# An antibody Fv against an Mrr domain protein

The surface this antibody covers is a helical face, studded with acidic side chains and bordered by loops that carry lysines. It belongs to a restriction endonuclease type IV Mrr domain-containing protein from Alphaproteobacteria. Every structure and every verdict on binding here comes from computation, not measurement.

Target: MEDYDGFSERVSRLGLAPLVTEAETALSQFELLLRETKHANGTKDLRIAIDDGFEAAGDWTKLTVGGIDWRKSNRNGGAIGVEVQVSGRSDLLAVDVLHLKTEISSGHIDAGIIIVPDDKTSKFLTDRTPNFRTAKKHVELHASDLPIRIIAFEHDGIGPPLKKMRTNLGKL

Starting Fv: VH: EVQLQQSGAELVKPGASVKLSCKASGYTSPNYFVHWVKQRPGRGLEWIGRIFVGYGTIKYNLKFKSKATLTVDKPSSTAYMQLSSLTSEDSAVYYCARRLFGSRPRGHYWGQGTTLTVSS VL: QAVVTQESALTTSPGETVTLTCRSSTGAVTDGNYANWVQEKPRHLFTGLIGGTSNRMPGVPARFSGSLIGNKAALTITGAQTEDEAIYFCALREENDIVFGGGTKLTVL

Structure prediction before any mutation:
């Protein structure tokens, strides 16, 4: 976990701490078991579990337009935005950081969270999976002056390999 | 194997309320969603809302937010939907559908439906 | 409010391959819409076929497959059988809601 620009103080001052707790709880609603072999695990089931965690917490809005994955506001109008990056290339983290920057600058959210696998867990996921080290690099480069938290989750143990994602480009 | 058993057909008068039930059996996972769906002839399917059994958190389709109330009784594995202030527009078949948390196929097991008739 | 559009009716023959489609008014259908396909047979018999775009429910015959084709979700029946005559609904997650298509009546002659 890494905080930028006084994330915790801003969240506390605006009464957003319960929403941050909800986002962290979403990550704890499932047990992540994978094969501890480099690049052996896909990420589609992992993303489904994370999304279901936000859906189960209630009143988080999943945005398909506008760049951020999840948003929730409290009764005072303060809001948290969340980006989930568990698949795709790690250079796409810059896009997620810029989405949070835009949403904070516009006042649509008051603080941002980036969720990635930690450095250990990411090695067992698909090639080029984002990780904590890369997320830290991109936030420090583009948004270190913004109230952003990086949350890095780790796997809970060893299990069968997670099925790799099938691309739609091969289906025509 | 998951089986969903819905309560029997209801005939009610306008202005009344009704409580429909959906009982799950054969599988007792603590983490699942129950969705409710309305079917009227020639009108297709409308999603009413869902309840997450783990926390009891609810999401309503805004169209149904003042009409439907979703609850669950964990000991009996029974989900409920109460429909209030009934009108002829509420006459329909109502389904429950269950989806497990966090796993493939992210698909649903459906109940057999409950026919509601609102008639003066 | 999103509108989900399906073909109203399709006709096929036993042994033929048929594809049903599901389009969203808000844009391209992606894996983030978690497309579901549901079969309705007479006497209100609903069977979930596909969830999460492409994943078959347990017990669903292998001739049913789900995919994304162009900007749409698709249900393909490879080698249709007479018992496949039914109404097929798709459902898409649109922001906070689940939105059903109007259903496709499939006739197998």
């Amino acid at each position: 976990m890494e905080d930028y620009d006084g994330f915790s103080e801003r969240v506390s001052r605006l009464g957003l701490a319960p929403l941050v707790t909800e986002a962290e709880t979403a990550l704890s609603q499932f047990e992540l078991l994978l094969r501890e072999t480099k690049h052996a695990n896909g990420t589609k089931d992992l993303r489904i579990a994370i999304d279901d965690g936000f859906e189960a917490a209630g009143d988080w809005t999943k945005l398909t337009v506008g760049g951020i994955d999840w948003r929730k506001s409290n009764r005072n109008g303060g809001a948290i935005g969340v980006e989930v990056q568990v698949s795709g290339r790690s250079d796409l983290l810059a896009v997620d950081v810029l989405h949070l920057k835009t949403e904070i600058s516009s006042g649509h959210i008051d603080a941002g969270i980036i969720i990635v696998p930690d450095d250990k867990t990411s090695k067992f996921l698909t090639d080029r999976t984002p990780n904590f080290r890369t997320a830290k690099k991109h936030v420090e480069l583009h948004a270190s002056d913004l109230p952003i938290r990086i949350i890095a989750f780790e796997h809970d143990g060893i299990g069968p390999p997670l099925k790799k994602m099938r691309t739609n480009l091969g289906k025509l | 194997e998951v089986q969903l058993q819905q309560s029997g057909a209801e005939l009610v008068k306008p202005g009344a309320s009704v409580k429909l039930s959906c009982k799950a059996s054969g599988y007792t996972s603590p983490n699942y969603f129950v969705h409710w769906v309305k079917q009227r002839p020639g009108r297709g399917l409308e999603w009413i809302g869902r309840i997450f059994v783990g926390y009891g958190t609810i999401k309503y389709n805004l169209k149904f937010k003042s009409k439907a109330t979703l609850t669950v009784d964990k000991p009996s594995s029974t989900a409920y939907m109460q429909l209030s202030s009934l009108t002829s527009e509420d006459s329909a078949v109502y389904y429950c559908a269950r989806r497990l948390f966090g796993s493939r196929p992210r698909g649903h097991y459906w109940g057999q439906g409950t026919t509601l008739t609102v008639s003066s | 409010q999103a509108v989900v559009t399906q073909e109203s009716a399709l006709t096929t023959s036993p042994g033929e391959t048929v594809t049903l489609t599901c389009r969203s008014s808000t844009g391209a259908v992606t894996d983030g819409n978690y497309a579901n396909w549901v079969q309705e047979k007479p006497r209100h018999l609903f069977t979930g076929l596909i969830g999460g775009t492409s994943n078959r429910m347990p017990g669903v015959p292998a001739r049913f497959s789900g995919s994304l084709i162009g900007n749409k979700a698709a249900l393909t029946i490879t080698g249709a059988q007479t018992e496949d005559e039914a109404i097929y609904f798709c459902a898409l997650r649109e922001e906070n809601d689940i939105v059903f298509g109007g259903g496709t009546k499939l006739t197998v002659l």

Numbering is sequential along each chain. Antibody residues are marked heavy or light, and unmarked residues are the target's. Each step edits the incumbent, the best design so far, and is discarded unless it replaces it.

## Step 1: heavy N31→S, heavy R104→H

Heavy N31 in CDR-H1 has no lasting contact, while heavy R104 in CDR-H3 pairs with D45 and hydrogen-bonds to the K163 backbone. The pair of edits is predicted to be severely damaging. No reliable binding mode emerges, perhaps because histidine lacks arginine's reach and charge, though neither edit is tested alone.

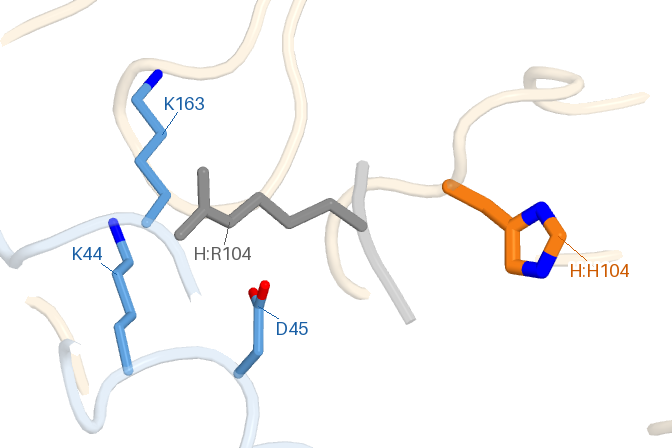
Heavy R104→H superimposed on the earlier pose near K44, D45 and K163, with the old side chain gray, the new orange and target residues blue. Here and below, any dashes link polar atoms that lie close in one sampled model; the text goes by what most predictions agree on, which may be fewer bonds.

## Step 2: light R93→Q

Light R93 in CDR-L3 forms a salt bridge with E55 and lies against K62. Glutamine is predicted to be advantageous and joins the incumbent. It hydrogen-bonds to E55, which trades its bridges to heavy R99 and heavy R106 for one to heavy K59. A neutral donor probably satisfies the acid without repelling K62.

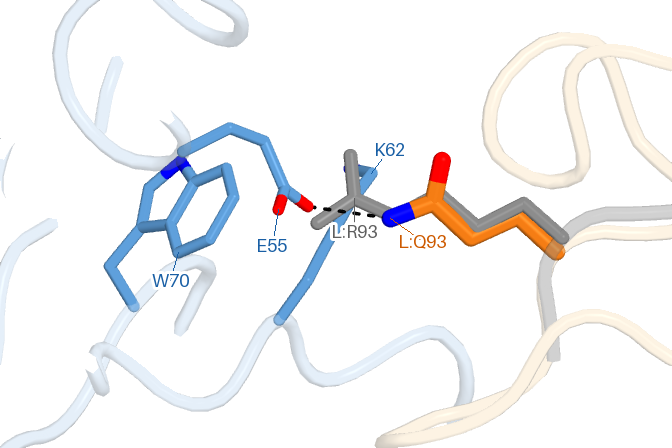
Light R93→Q with E55, K62 and W70.

## Step 3: heavy I58→Y

Heavy I58 in CDR-H2 only grazes D59. Tyrosine is predicted to be tolerated, without gain, so the incumbent stands. The ring merely brushes G58, suggesting that this position contributes little.

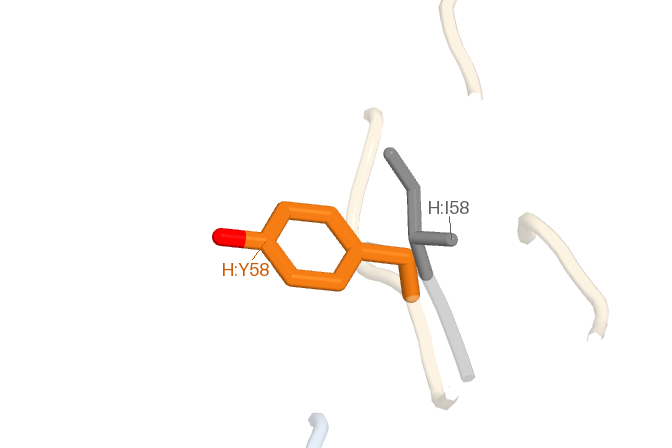
Heavy I58→Y, with no target residue near enough to draw.

## Step 4: heavy F52→R, light Y34→E

Heavy F52 in CDR-H2 covers A56. Light Y34 in CDR-L1 touches I48, D51 and K62, hydrogen-bonding to D51. Replacing both rings is predicted to be highly damaging. The model finds no dependable pose; lost aromatic packing or a carboxylate facing D51 could be responsible.

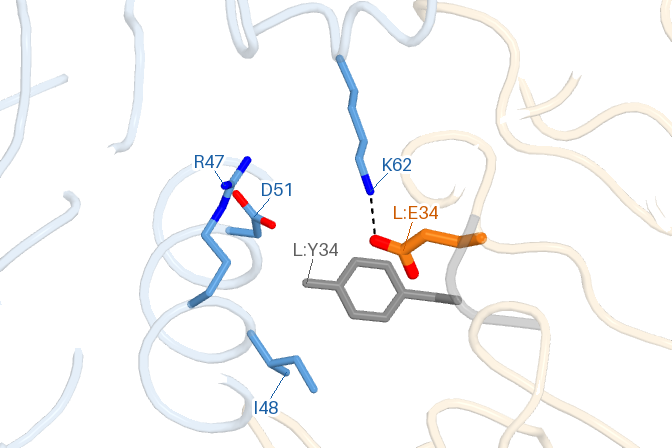
Light Y34→E with R47, I48, D51 and K62.

## Step 5: light D31→G, light G32→A, light N96→V

Light D31 and light G32 in CDR-L1 skim K44 and K62 respectively, and light N96 in CDR-L3 skims T61. This combination is predicted to be damaging. Light A32 settles against K62, but heavy K59 loses its bridge to E55. These small changes offer no clear explanation.

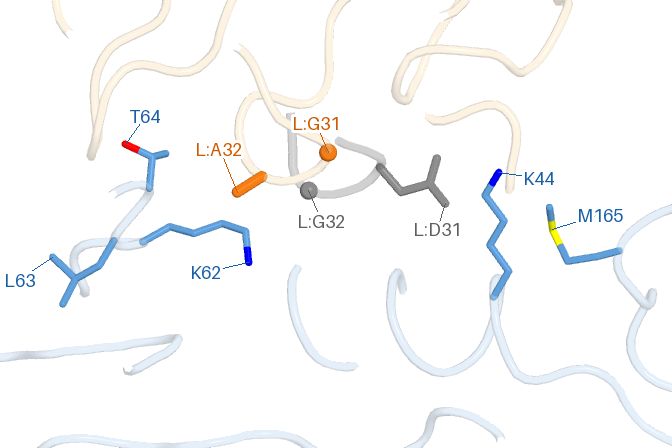
Light G32→A and light D31→G with K44, K62, L63, T64 and M165.

## Step 6: light Y34→F

This edit removes only the hydroxyl through which light Y34 bonds to D51. Even so, it is predicted to be severely damaging. The ring still meets D51 and K62, but the hydrogen bond and the I48 contact vanish. The hydroxyl likely both satisfies the acid and positions the ring.

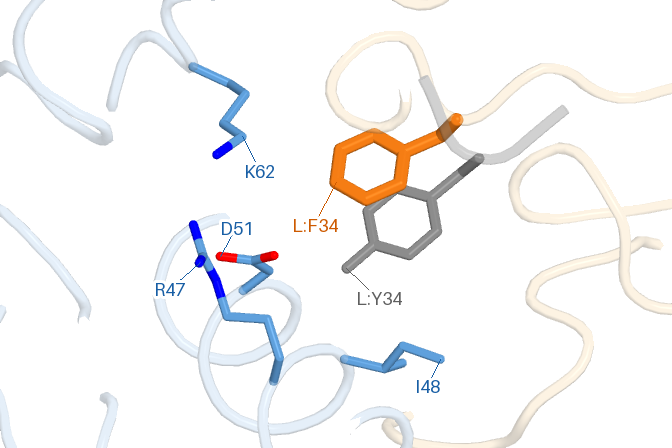
Light Y34→F with R47, I48, D51 and K62.

## Step 7: heavy L100→Y, heavy R106→K, light E95→W

In CDR-H3, heavy L100 grazes D52, while heavy R106 bridges to it and leans on I48. Light E95 in CDR-L3 lies against T61 and L63. The trio is predicted to be strongly damaging. Heavy K106 holds no contact and light W95 keeps only L63. Losing the arginine's grip is one plausible cause.

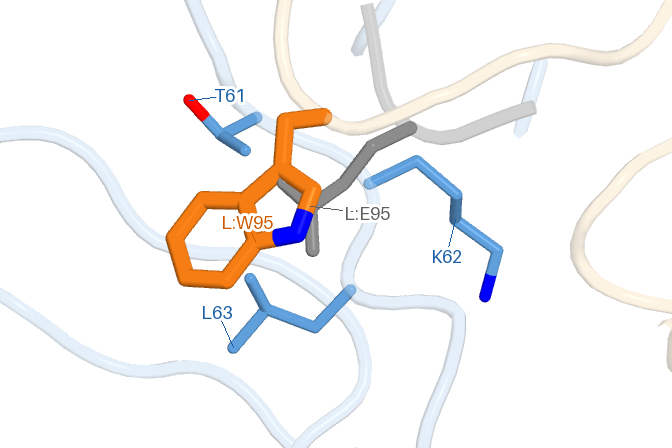
Light E95→W with T61, K62 and L63.

## Step 8: heavy F33→H, heavy T57→G, heavy F101→D

Heavy F33 (CDR-H1) covers D52, E55 and A56; heavy T57 (CDR-H2) bonds to the A56 backbone; heavy F101 (CDR-H3) spans Q29, D52, G53 and A56. Changing all three is predicted to be very damaging. The antibody docks differently, at E31 and L33. Small G53 and A56 probably favor broad rings, and aspartate would repel D52.

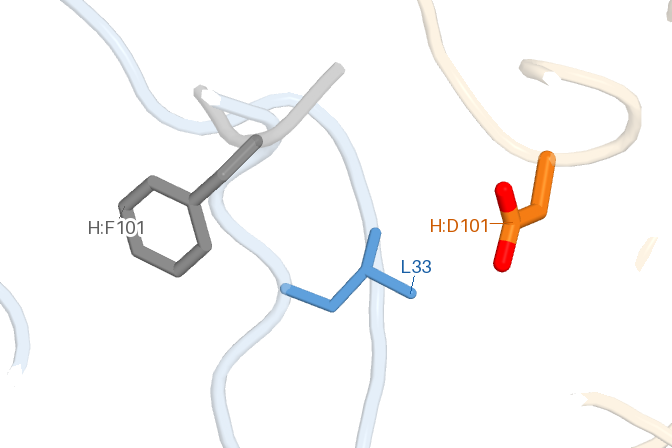
Heavy F101→D near L33, with the two binders superimposed.

## Step 9: heavy I58→K, heavy R99→S, light T53→Q

Heavy I58 is marginal, light T53 in CDR-L2 has no regular partner, and heavy R99 in CDR-H3 pairs with D52. Together the edits are predicted to be severely damaging. No convincing complex forms, and the lost salt bridge is the likeliest suspect.

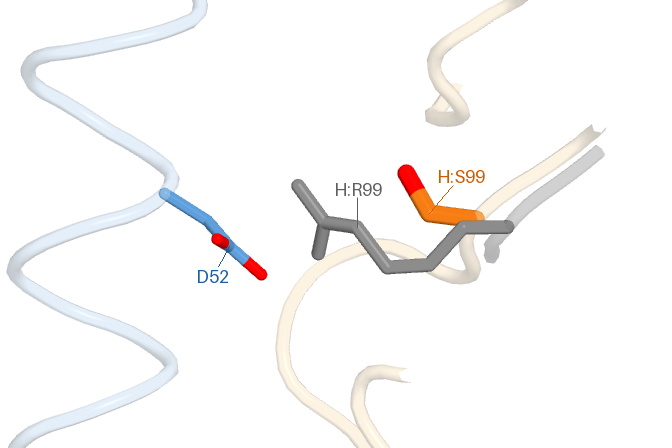
Heavy R99→S with D52.

## Step 10: heavy R50→S, light G52→S, light T53→A

Heavy R50 in CDR-H2 holds E55 by both side chain and backbone. In CDR-L2, light G52 brushes K44 and light T53 is free. This set is predicted to be highly damaging. The antibody adopts another pose with heavy S50 disengaged, possibly because E55 needs a cation here.

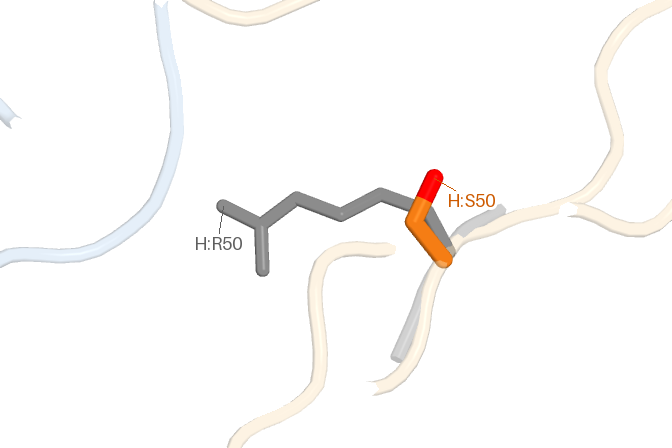
Heavy R50→S in the superimposed binders, with no target residue near enough to draw.

## Step 11: light N33→H, light E95→G

Light N33 in CDR-L1 skims T64, and light E95 rests on T61 and L63. The pair is predicted to be advantageous and becomes the incumbent. Neither new residue makes much contact, but light N96 gains hydrogen bonds to the W60 and K62 backbones, and light G32 bonds to K62. Glycine may let the loops fit more closely, though the credit cannot be divided.

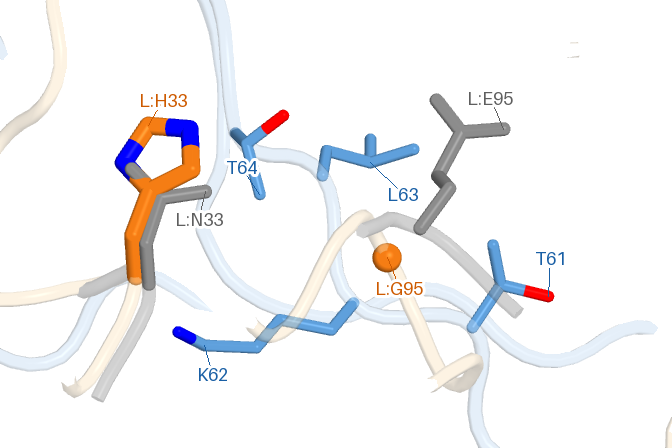
Light E95→G and light N33→H with T61, K62, L63 and T64.

## Step 12: heavy R50→K, heavy F52→Y

Heavy R50 bridges to E55, and heavy F52 covers A56. These conservative edits are predicted to be damaging. Both contacts survive, but light G32 and light N96 lose their bonds to K62, hinting at a cost across the interface.

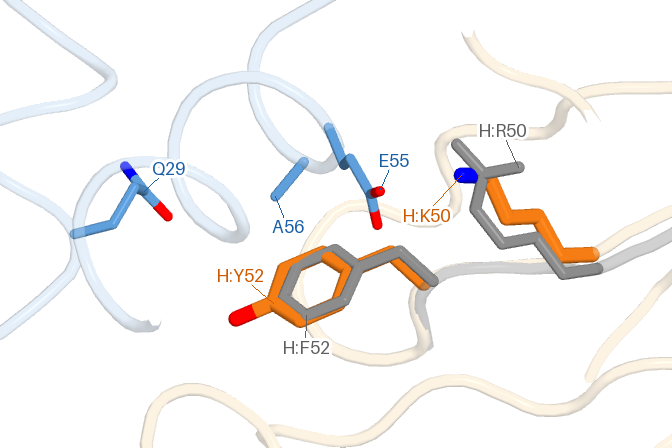
Heavy F52→Y and heavy R50→K with Q29, E55 and A56.

## Step 13: heavy R99→K, light E94→L

Heavy R99 pairs with D52, while light E94 in CDR-L3 has no stable contact. The result is predicted to be severely damaging. The pose changes, placing heavy K99 by S28 and E31. Charge alone may not replace arginine's forked head, although the light edit could also matter.

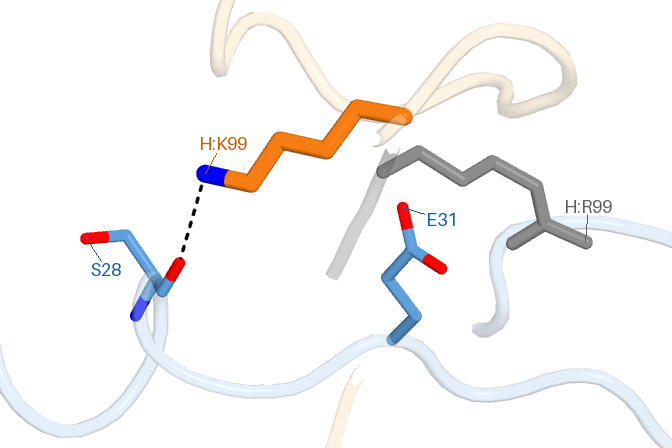
Heavy R99→K near S28 and E31, with the two binders superimposed.

## Step 14: heavy R50→K, heavy F52→Y, light I98→L

The step 12 edits, facing E55 and A56, return alongside a change at light I98, a CDR-L3 residue without target contact. Now the combination is predicted to be advantageous, and all three edits enter the incumbent. The pose shifts: heavy K50 keeps its salt bridge, heavy Y52 hydrogen-bonds to Q29, and heavy Y55 reaches T25. Light L98 is the only difference from step 12 yet touches no target residue, so it presumably acts indirectly, perhaps through packing within the Fv.

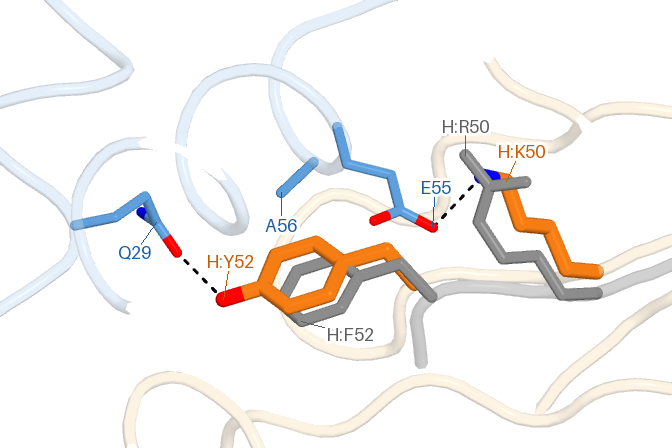
Heavy F52→Y and heavy R50→K with Q29, E55 and A56.

## Step 15: heavy G102→Q

Heavy G102 in CDR-H3 bonds to D52 through its backbone. Adding a side chain is predicted to be strongly damaging. Glutamine keeps that bond and reaches F30 and A49, but heavy Y52 loses Q29 and heavy F33 loses D52. The added bulk seems to unseat its neighbors.

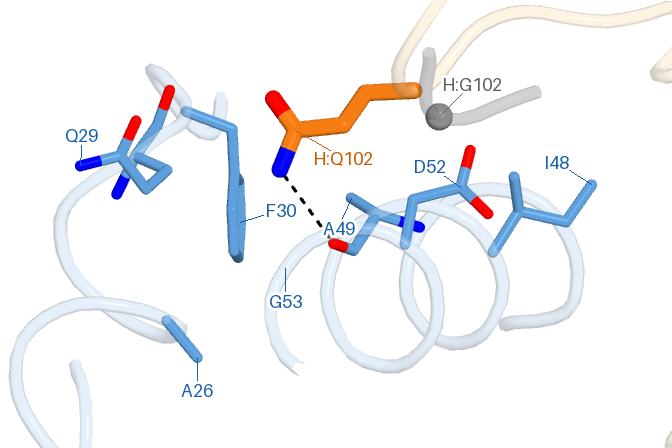
Heavy G102→Q with Q29, F30, I48, A49, D52 and G53.

## Step 16: heavy F101→Y, heavy R106→G

Heavy F101 nestles among Q29, F30, A49, D52 and G53, while heavy R106 touches I48 and bridges to D52 and E55. Editing both is predicted to be highly damaging. In a shifted pose, heavy Y101 bonds to D52 but leaves Q29, F30 and G53, and heavy G106 scarcely reaches I48. One hydrogen bond probably cannot repay two lost salt bridges.

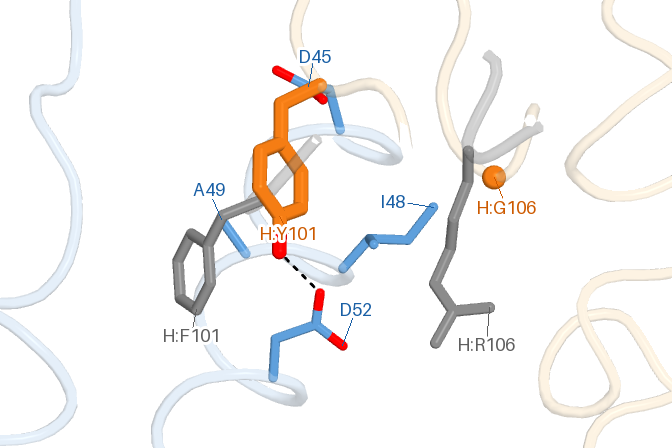
Heavy F101→Y and heavy R106→G near D45, I48, A49 and D52, with the two binders superimposed.

## The resulting design

The best design comes from step 14 and is predicted to bind far better than the start, with a confidently modelled interface. It carries heavy R50→K and F52→Y, and light N33→H, R93→Q, E95→G and I98→L.

Final Fv: VH: EVQLQQSGAELVKPGASVKLSCKASGYTSPNYFVHWVKQRPGRGLEWIGKIYVGYGTIKYNLKFKSKATLTVDKPSSTAYMQLSSLTSEDSAVYYCARRLFGSRPRGHYWGQGTTLTVSS VL: QAVVTQESALTTSPGETVTLTCRSSTGAVTDGHYANWVQEKPRHLFTGLIGGTSNRMPGVPARFSGSLIGNKAALTITGAQTEDEAIYFCALQEGNDLVFGGGTKLTVL

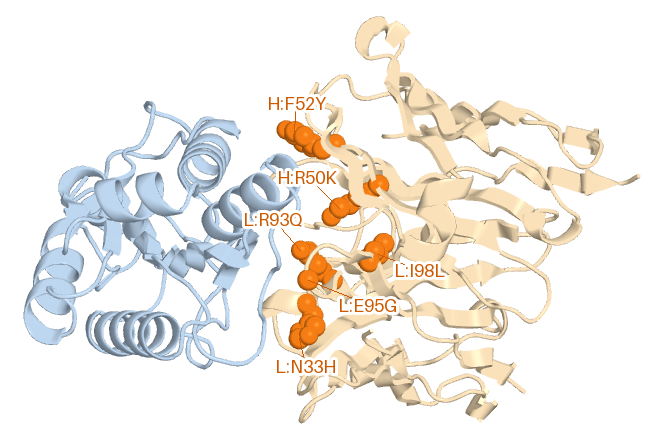
The final complex, with the target pale blue, the binder pale orange and the changed side chains as orange spheres.

## What this target wants

The predictions favor cations facing the acidic helix: heavy R104 at D45, heavy R99 and heavy R106 at D52 and E55, and lysine or arginine at heavy 50 for E55. They favor rings at heavy 33, 52, 55 and 101 over the patch around Q29, G53 and A56, though most of this evidence comes from contacts and combined edits.

Single edits speak most clearly, favoring the light Y34 hydroxyl at D51, glycine at heavy 102, and neutral glutamine over arginine at light 93, near K62. Light G95 and light N96 suit the backbone of the K62 loop, and heavy K50 with heavy Y52 is favored only alongside light L98.

The predictions argue against shortening the CDR-H3 arginines, pointing acids at D51 or D52, and adding bulk at heavy 102, even when it makes new contacts.